User: What surface does the binder cover on this target, an SDR family oxidoreductase from the Bacteroidota/Chlorobiota group?

Target sequence: MKVQKNLIVITGGAGGIGQACARAFKNQPIILTDYSQDKVDETVAKFSKEGFDVAGIACDITDKKGIDKLTKFVADNGSLKAFIHTAGVSGTVKDLKKVFNIDLVATDLLVDAFYELAEKDSVAILLSSMMAHTVPANKDYDEALINPQAQESFDIVSKFVNNDSDLMYNFAKRGVQLLTIKNANKWGEKGARIVSVSPGVIETPMALKAAEEHPERMEMIKQATPLKRNGQPKDVVDVIHFLASDAARFINSTDILIDGGVIHNIKKMG

Starting minibinder, 74 residues: MNLFELSLLRFSVSNAQLELNMIYHALDSPADAETRERIERALEALAGIREEVDEEMAEQEGGKAEDAVNIFYL

Predicted complex (target, then binder):
């Protein structure tokens, strides 16, 4: 049948944004990955019933050997069109090291590994956050953020976050943006691009459930947003789909903020 | 305060902590020792405010910290 496929690879593929990304790429071959094999299998089965060309593999993105198995699986199934990295955790885990390792170190490991698969017209699209835009440029921590695998980097960044895991999240997501800049020349030598997107408040099923008890909070954030609404998964996913298309061929080494304008209003209120 | 007002306060406190940490680490002379000490005390005060805000937000959300949601991180 088909021998070669130009693959869309999605981490966090069992999650809300990850599944929404998969739906946007229905007419292209997809590899979904997530931490839980059971959730990967369930998601692949669901999408296969809906007519998607989809395969899956579980991966602990903090484990280099697991990442090597993932990239071998991708290479065995085709060439790389887009690597879409949606996996991550929020500061609610209350563990600085876990946030740093999952959101930034793992991203750096994946970028290194997927560089080996990159070819002409490949693109890496990394999820950052509007909250990254609250962290100013500063040489004292930016060097650590672009070398997150270095033994001292976590301790250097920790000096600035005052044991606040939400602030560590903001730093980790700035690091994601900086990794696109760090890697752009190297990826560009292969004719490949690397970019990030920074979503604002997105009304996923999990977010809506969390807000259910206190809907007034969601209304106030909407009023603070110039577009007067929160985002939907589609608002992020349509930009990702565009970034993976030929129309975005000269967009590189940059971050696209997708927050309805809210972060600059929040910064003024503070 | 409602949860939105608490979220804004938490954001403001975190931003103030970050700004003070940047100043603190830029001050590396012995002549700066008194200023660094003053900043350390301000950071401690802000940490206390942050803890109180986090406790109040958790209380209004029904008390489960691992289920707590900061609206700015959804």
């Amino acid at each position: 049948m088909k021998v070669q496929k130009n693959l869309i690879v999605i981490t966090g593929g069992a999650g809300g944004i990850g599944q929404a990304c998969a739906r946007a790429f229905k007419n292209q071959p997809i590899i979904l990955t997530d931490y839980s094999q059971d959730k990967v299998d369930e998601t692949v089965a669901k999408f296969s019933k809906e007519g998607f060309d989809v395969a899956g593999i579980a991966c602990d993105i903090t484990d280099k050997k697991g990442i090597d198995k993932l990239t071998k699986f991708v290479a065995d199934n085709g060439s790389l069109k887009a690597f879409i990295h949606t996996a991550g955790v929020s500061g609610t885990v209350k563990d600085l090291k876990k946030v740093f390792n999952i959101d930034l170190v793992a991203t750096d490991l994946l970028v290194d590994a997927f560089y080996e698969l990159a070819e002409k017209d490949s693109v890496a699209i990394l999820l950052s956050s509007m909250m990254a835009h609250t962290v100013p440029a500063n040489k004292d921590y930016d060097e650590a953020l672009i070398n997150p695998q270095a033994q001292e980097s976590f301790d250097i960044v920790s000096k600035f976050v005052n044991n606040d895991s939400d602030l560590m999240y903001n730093f980790a997501k700035r690091g994601v943006q900086l990794l696109t800049i760090k890697n752009a020349n190297k990826w560009g030598e292969k004719g490949a691009r690397i970019v990030s997107v920074s979503p604002g408040v997105i009304e996923t099923p999990m977010a809506l459930k969390a807000a259910e008890e206190h809907p007034e909070r969601m209304e106030m954030i909407k009023q603070a947003t110039p577009l007067k609404r929160n985002g939907q998964p589609k608002d992020v996913v349509d930009v990702i789909h565009f970034l993976a298309s030929d129309a975005a061929r000269f967009i590189n080494s940059t971050d696209i903020l997708i927050d309805g304008g809210v972060i600059h209003n929040i910064k003024k209120m503070g | 305060m409602n949860l939105f007002e608490l979220s804004l306060l938490r954001f403001s406190v975190s931003n103030a902590q970050l700004e003070l940490n940047m100043i603190y680490h830029a001050l590396d002379s012995p002549a700066d020792a008194e200023t660094r000490e003053r900043i350390e005390r301000a950071l401690e005060a802000l940490a206390g405010i942050r803890e109180e805000v986090d406790e109040e937000m958790a209380e209004q959300e029904g008390g489960k910290a691992e289920d707590a949601v900061n609206i700015f991180y959804l």

Model: It covers several helices and the adjoining loops, where nonpolar side chains lie among charged and polar ones. All structures and outcomes here are computed, with no binder made or measured.

User: What does the binder substitution M22I do?

Model: Predicted affinity rises, and this becomes the running best. The starting design has no reliable placement on the target, whereas Ile22, in the binder's first helix, rests against target Tyr141 and Phe160. A compact, branched side chain probably fits these rings better than flexible methionine.

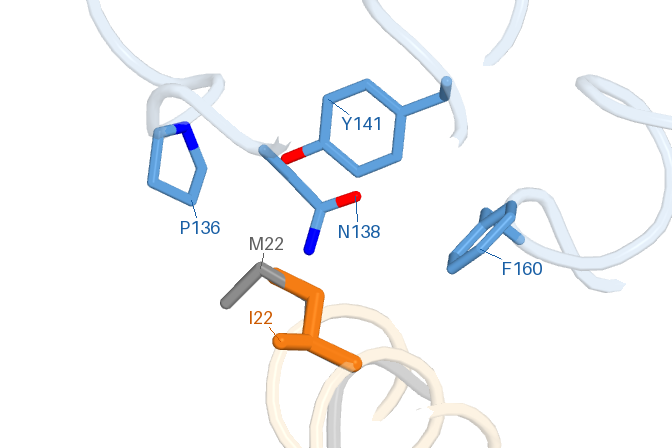
M22I is shown by target Tyr141 and Phe160, with the old side chain gray, the new one orange and target residues blue. In every panel, a dashed line is a polar contact in that particular model; some don't hold up in repeat predictions, and the text doesn't count them.

User: And L74M, at the binder's tail?

Model: Predicted binding is about the same, so leucine stays. Binder Leu74 only grazes a patch including target Ile202 and Ala207, and methionine just brushes target Gly200 and Ile202. Neither seems buried enough to matter much.

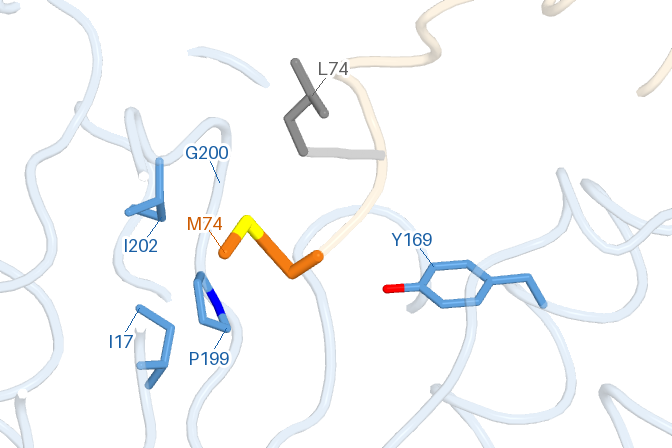
L74M appears near target Gly200 and Ile202, with the old binder overlaid on the new pose.

User: What happens with R10W?

Model: It is predicted to destabilize the complex severely and is dropped. Arg10, in the binder's first helix, forms salt bridges with target Asp164 and Asp166. With tryptophan, the binder has no dependable pose, plausibly because a bulky neutral ring cannot complement that acidic pair.

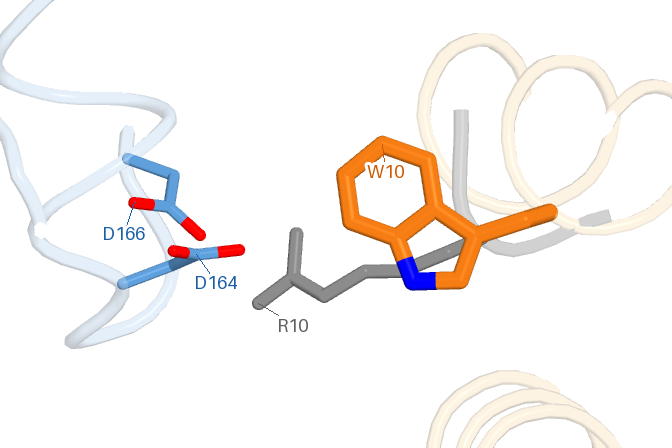
R10W is drawn with target Asp164 and Asp166.

User: How about L3W together with I22W?

Model: The pair is far inferior by the score, and neither is kept. In the running best's first helix, Leu3 lies against target His214 and Arg217, and Ile22 against target Tyr141 and Phe160. The variant cannot be placed with confidence. Crowding is a reasonable guess, but either tryptophan could be responsible.

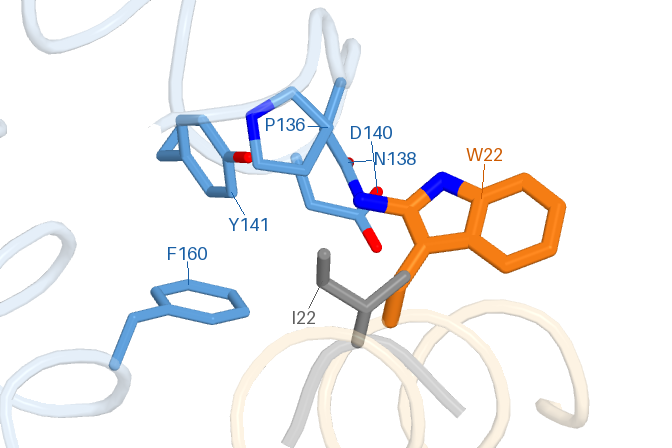
I22W is shown beside target Pro136, Tyr141 and Phe160.

User: What does R50Y do in the binder's second helix?

Model: Predicted affinity falls, so arginine remains. Binder Arg50 makes a salt bridge with target Asp164 and a hydrogen bond to the backbone of target Asn162. Tyrosine touches and hydrogen-bonds to Asp164 but offers no charge, which may explain the decline. Binder Arg10 also loses its bridge to that aspartate.

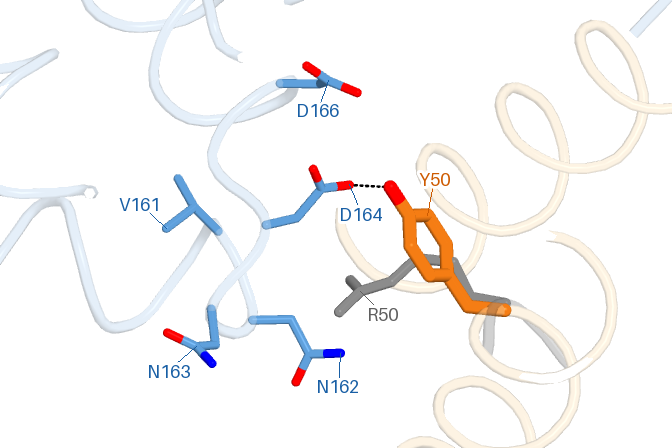
R50Y appears with target Asn162, Asp164 and Asp166.

User: And R50K at the same position?

Model: It is about level by the score, and the running best is unchanged. Lysine preserves the salt bridge with target Asp164 while giving up the backbone bond to target Asn162. That suggests positive charge matters more here than the extra hydrogen bond.

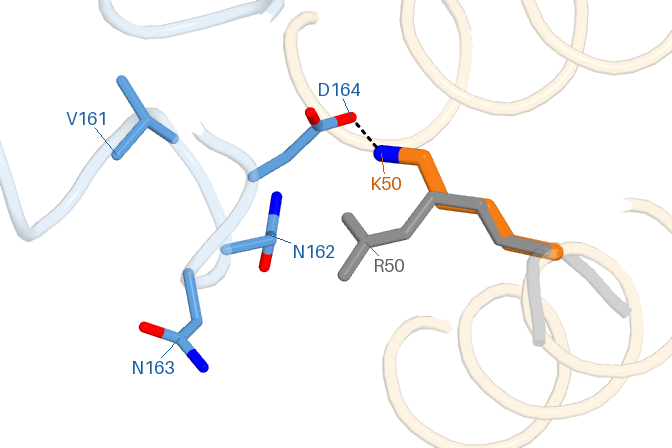
R50K is drawn near target Asn162 and Asp164.

User: What comes of K64R?

Model: Predicted affinity hardly moves, so lysine stays. Neither side chain holds a lasting contact with the target from this binder loop, presumably leaving the swap little to affect.

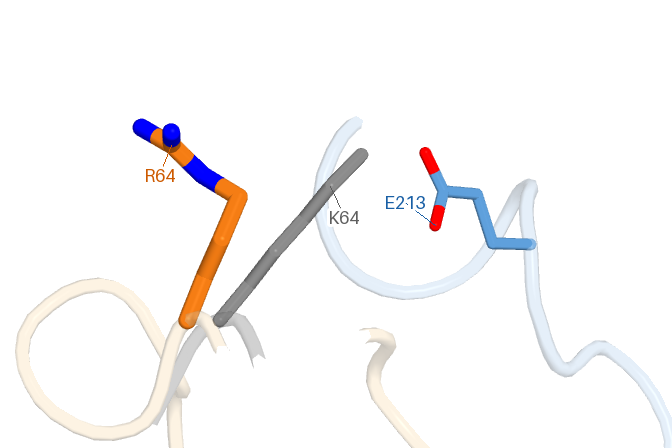
K64R is shown with target Glu213.

User: How does R50E fare?

Model: It is predicted to diminish binding and is set aside. Binder Arg50 engages target Asn162 and Asp164, while the glutamate variant has no trustworthy pose. Repulsion from the aspartate is a likely cause, consistent with lysine being tolerated and neutral tyrosine falling short.

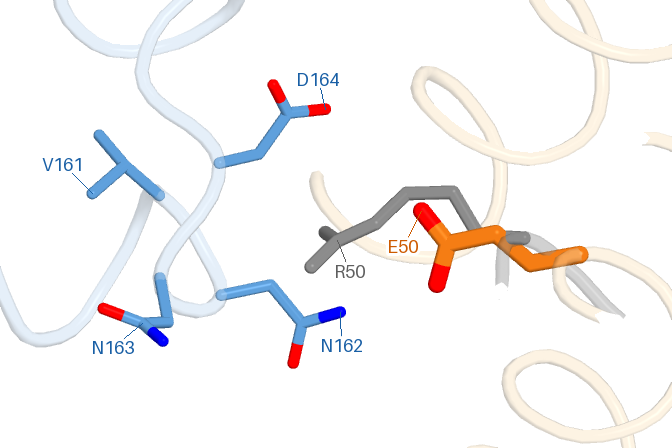
R50E appears beside target Asn162 and Asp164.

User: What about N15Q, in the binder's first helix?

Model: This step is predicted to boost binding and joins the running best. Binder Asn15 scarcely reaches target Thr134, but glutamine hydrogen-bonds to that residue's backbone. One extra methylene apparently brings the same amide group within range.

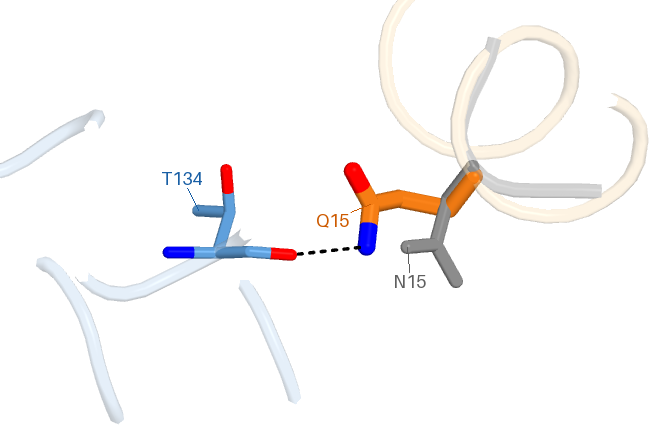
N15Q is drawn with target Thr134.

User: What follows from combining R10Y and Y73H?

Model: Predicted affinity falls sharply, and both are discarded. Binder Tyr10 replaces the salt bridges to target Asp164 and Asp166 with a hydrogen bond to Asp164. In the binder's tail, His73 retains most of tyrosine's contacts, including packing against target Met131 and Tyr169 and a hydrogen bond to target Asn170. The lost charge is the likelier cause, given R10W, though this step does not separate the two.

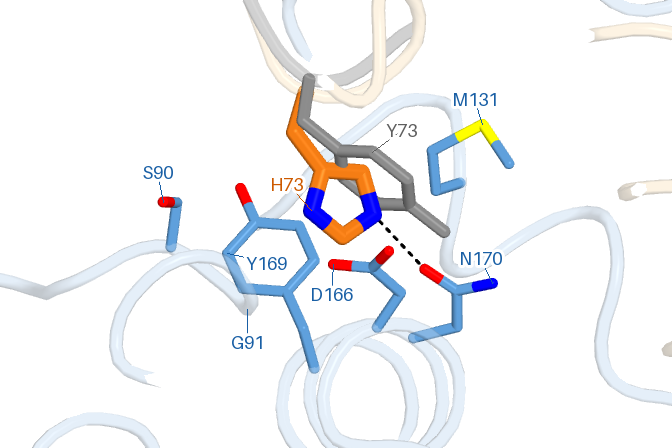
Y73H is shown among target Met131, Asp166, Tyr169 and Asn170.

User: And F4I with F11V?

Model: Together they are predicted to destabilize the complex greatly, so both phenylalanines stay. From the binder's first helix, Phe4 covers target Met220 and Ile221, and Phe11 nestles among target Met131, Thr134, Ile266 and Lys267. The variant's placement is uncertain. Smaller side chains may leave these patches underfilled, but the loss cannot be assigned to either alone.

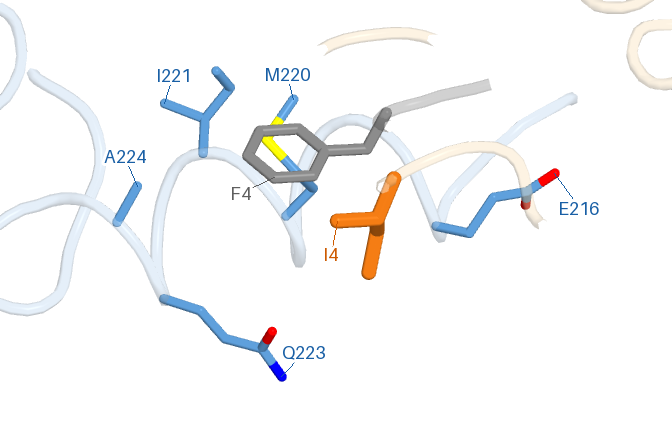
F4I appears near target Met220, Ile221 and Ala224.

User: What do S7D and Y73S do together?

Model: The pair is superior by the score, and both carry forward. Ser7, in the binder's first helix, has no persistent partner, whereas aspartate forms a salt bridge with target Arg217. Binder Ser73 keeps only tyrosine's contact with target Tyr169, while binder Asn70 gains a hydrogen bond to target Asp166.

There are apparent costs: binder Arg10 loses its salt bridges and sits near the like-charged target Arg217, and binder Arg50 loses its bond to target Asn162. The new bridge may help outweigh these, but neither substitution can be credited alone.

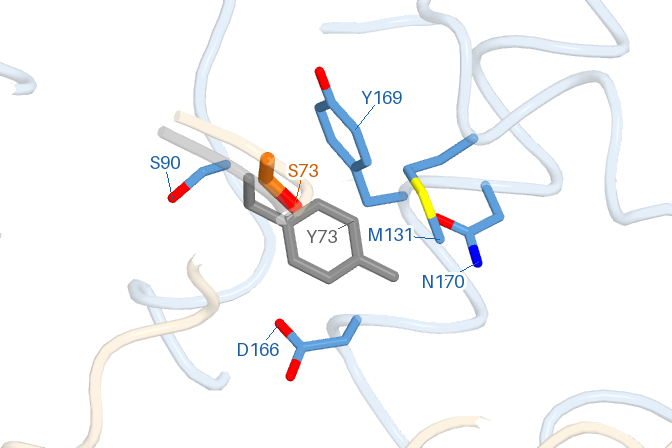
Y73S is drawn with target Met131, Asp166, Tyr169 and Asn170.

User: How does S73N compare?

Model: Predicted binding is essentially unchanged, so serine remains. Both residues lean on target Tyr169, and the amide finds no hydrogen-bond partner on the target, which may be why it adds nothing.

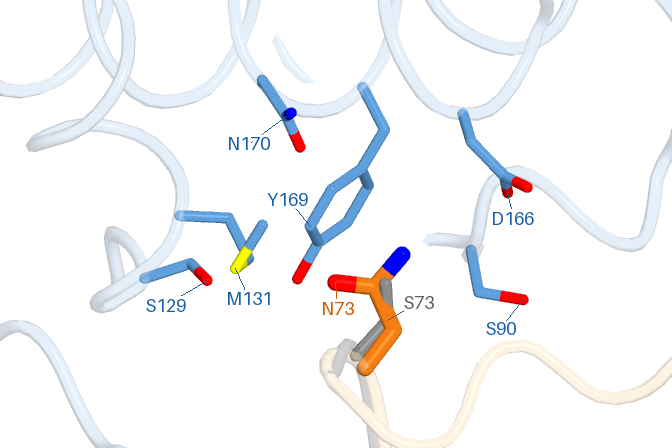
S73N is shown near target Asp166, Tyr169 and Asn170.

User: What is the effect of D7E?

Model: It is inferior by the score, and aspartate is retained. Both acids form a salt bridge with target Arg217. Binder Leu3 loses its packing against target His214, hinting that the longer side chain shifts the fit, but other contacts are gained, so the contacts do not clearly explain the result.

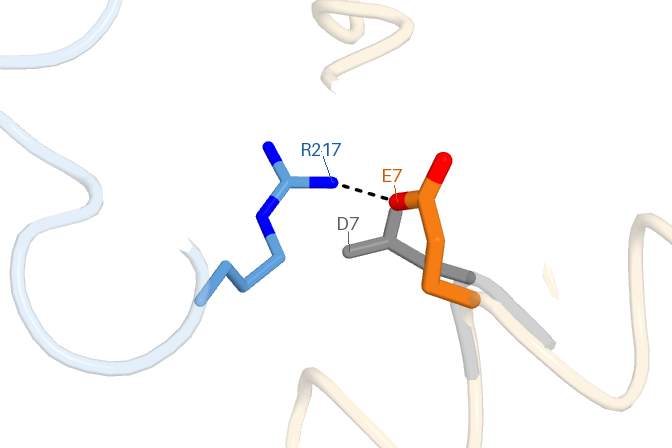
D7E appears with target Arg217.

User: And E66D?

Model: Predicted affinity holds about steady, and glutamate stays. In this binder loop either acid merely skims target Lys94, so length seems unimportant.

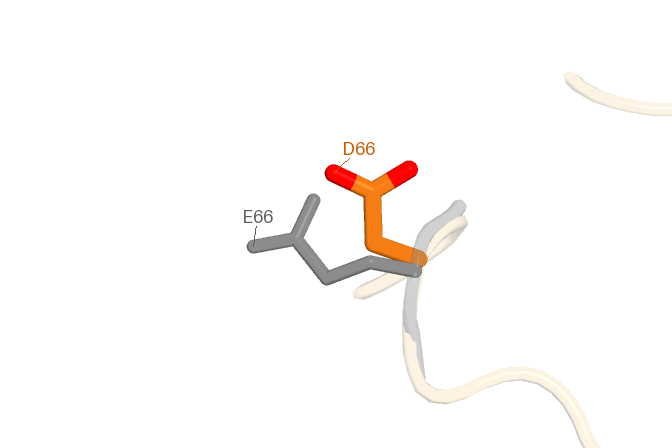
E66D is shown with no target residue close enough to draw.

User: What does M57K do?

Model: It is predicted to stabilize the complex and enters the running best. Met57, in the binder's second helix, makes only glancing contact with target Arg217. Lysine puts a positive charge near that arginine, which does not itself explain a gain. The benefit may be indirect: binder Arg10 leaves Arg217 and regains its bridges to target Asp164 and Asp166, while binder Arg50 recovers its bond to the backbone of target Asn162.

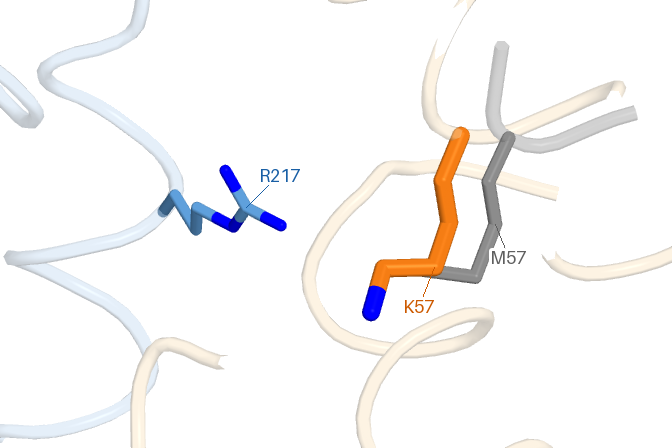
M57K is drawn beside target Arg217.

User: Which design is best overall?

Model: The one carrying M22I, N15Q, S7D, Y73S and M57K. It is far superior to the start by the score and has a confidently predicted interface.

Its sequence: MNLFELDLLRFSVSQAQLELNIIYHALDSPADAETRERIERALEALAGIREEVDEEKAEQEGGKAEDAVNIFSL

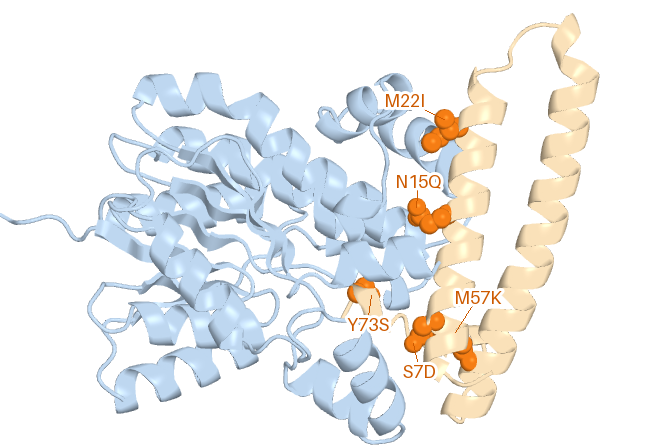
The whole final complex shows the target in pale blue, the binder in pale orange and side chains that differ from the start as orange spheres.

User: So what does this target want from a binder?

Model: The predictions favor a first helix with well-fitted nonpolar side chains. Binder Phe4 meets target Met220 and Ile221, binder Phe11 meets target Met131 and Ile266, and compact binder Ile22 meets target Tyr141 and Phe160. Binder Leu3 and Leu18, with Ile71 and Phe72 in the tail, extend that packing.

They also favor complementary charge and suitable reach: arginine at binder position 10 and arginine or lysine at 50 for the acidic patch around target Asp164, aspartate over glutamate at 7 for target Arg217, and glutamine at 15 for the backbone of target Thr134. Lysine is preferred to methionine at binder position 57, perhaps through its effect on neighbors, while the swaps tried at 64, 66 and 74 matter little.

The predictions argue against aromatic replacements for binder Arg10, tyrosine or glutamate at 50, tryptophans at both 3 and 22, and shrinking binder Phe4 and Phe11 together.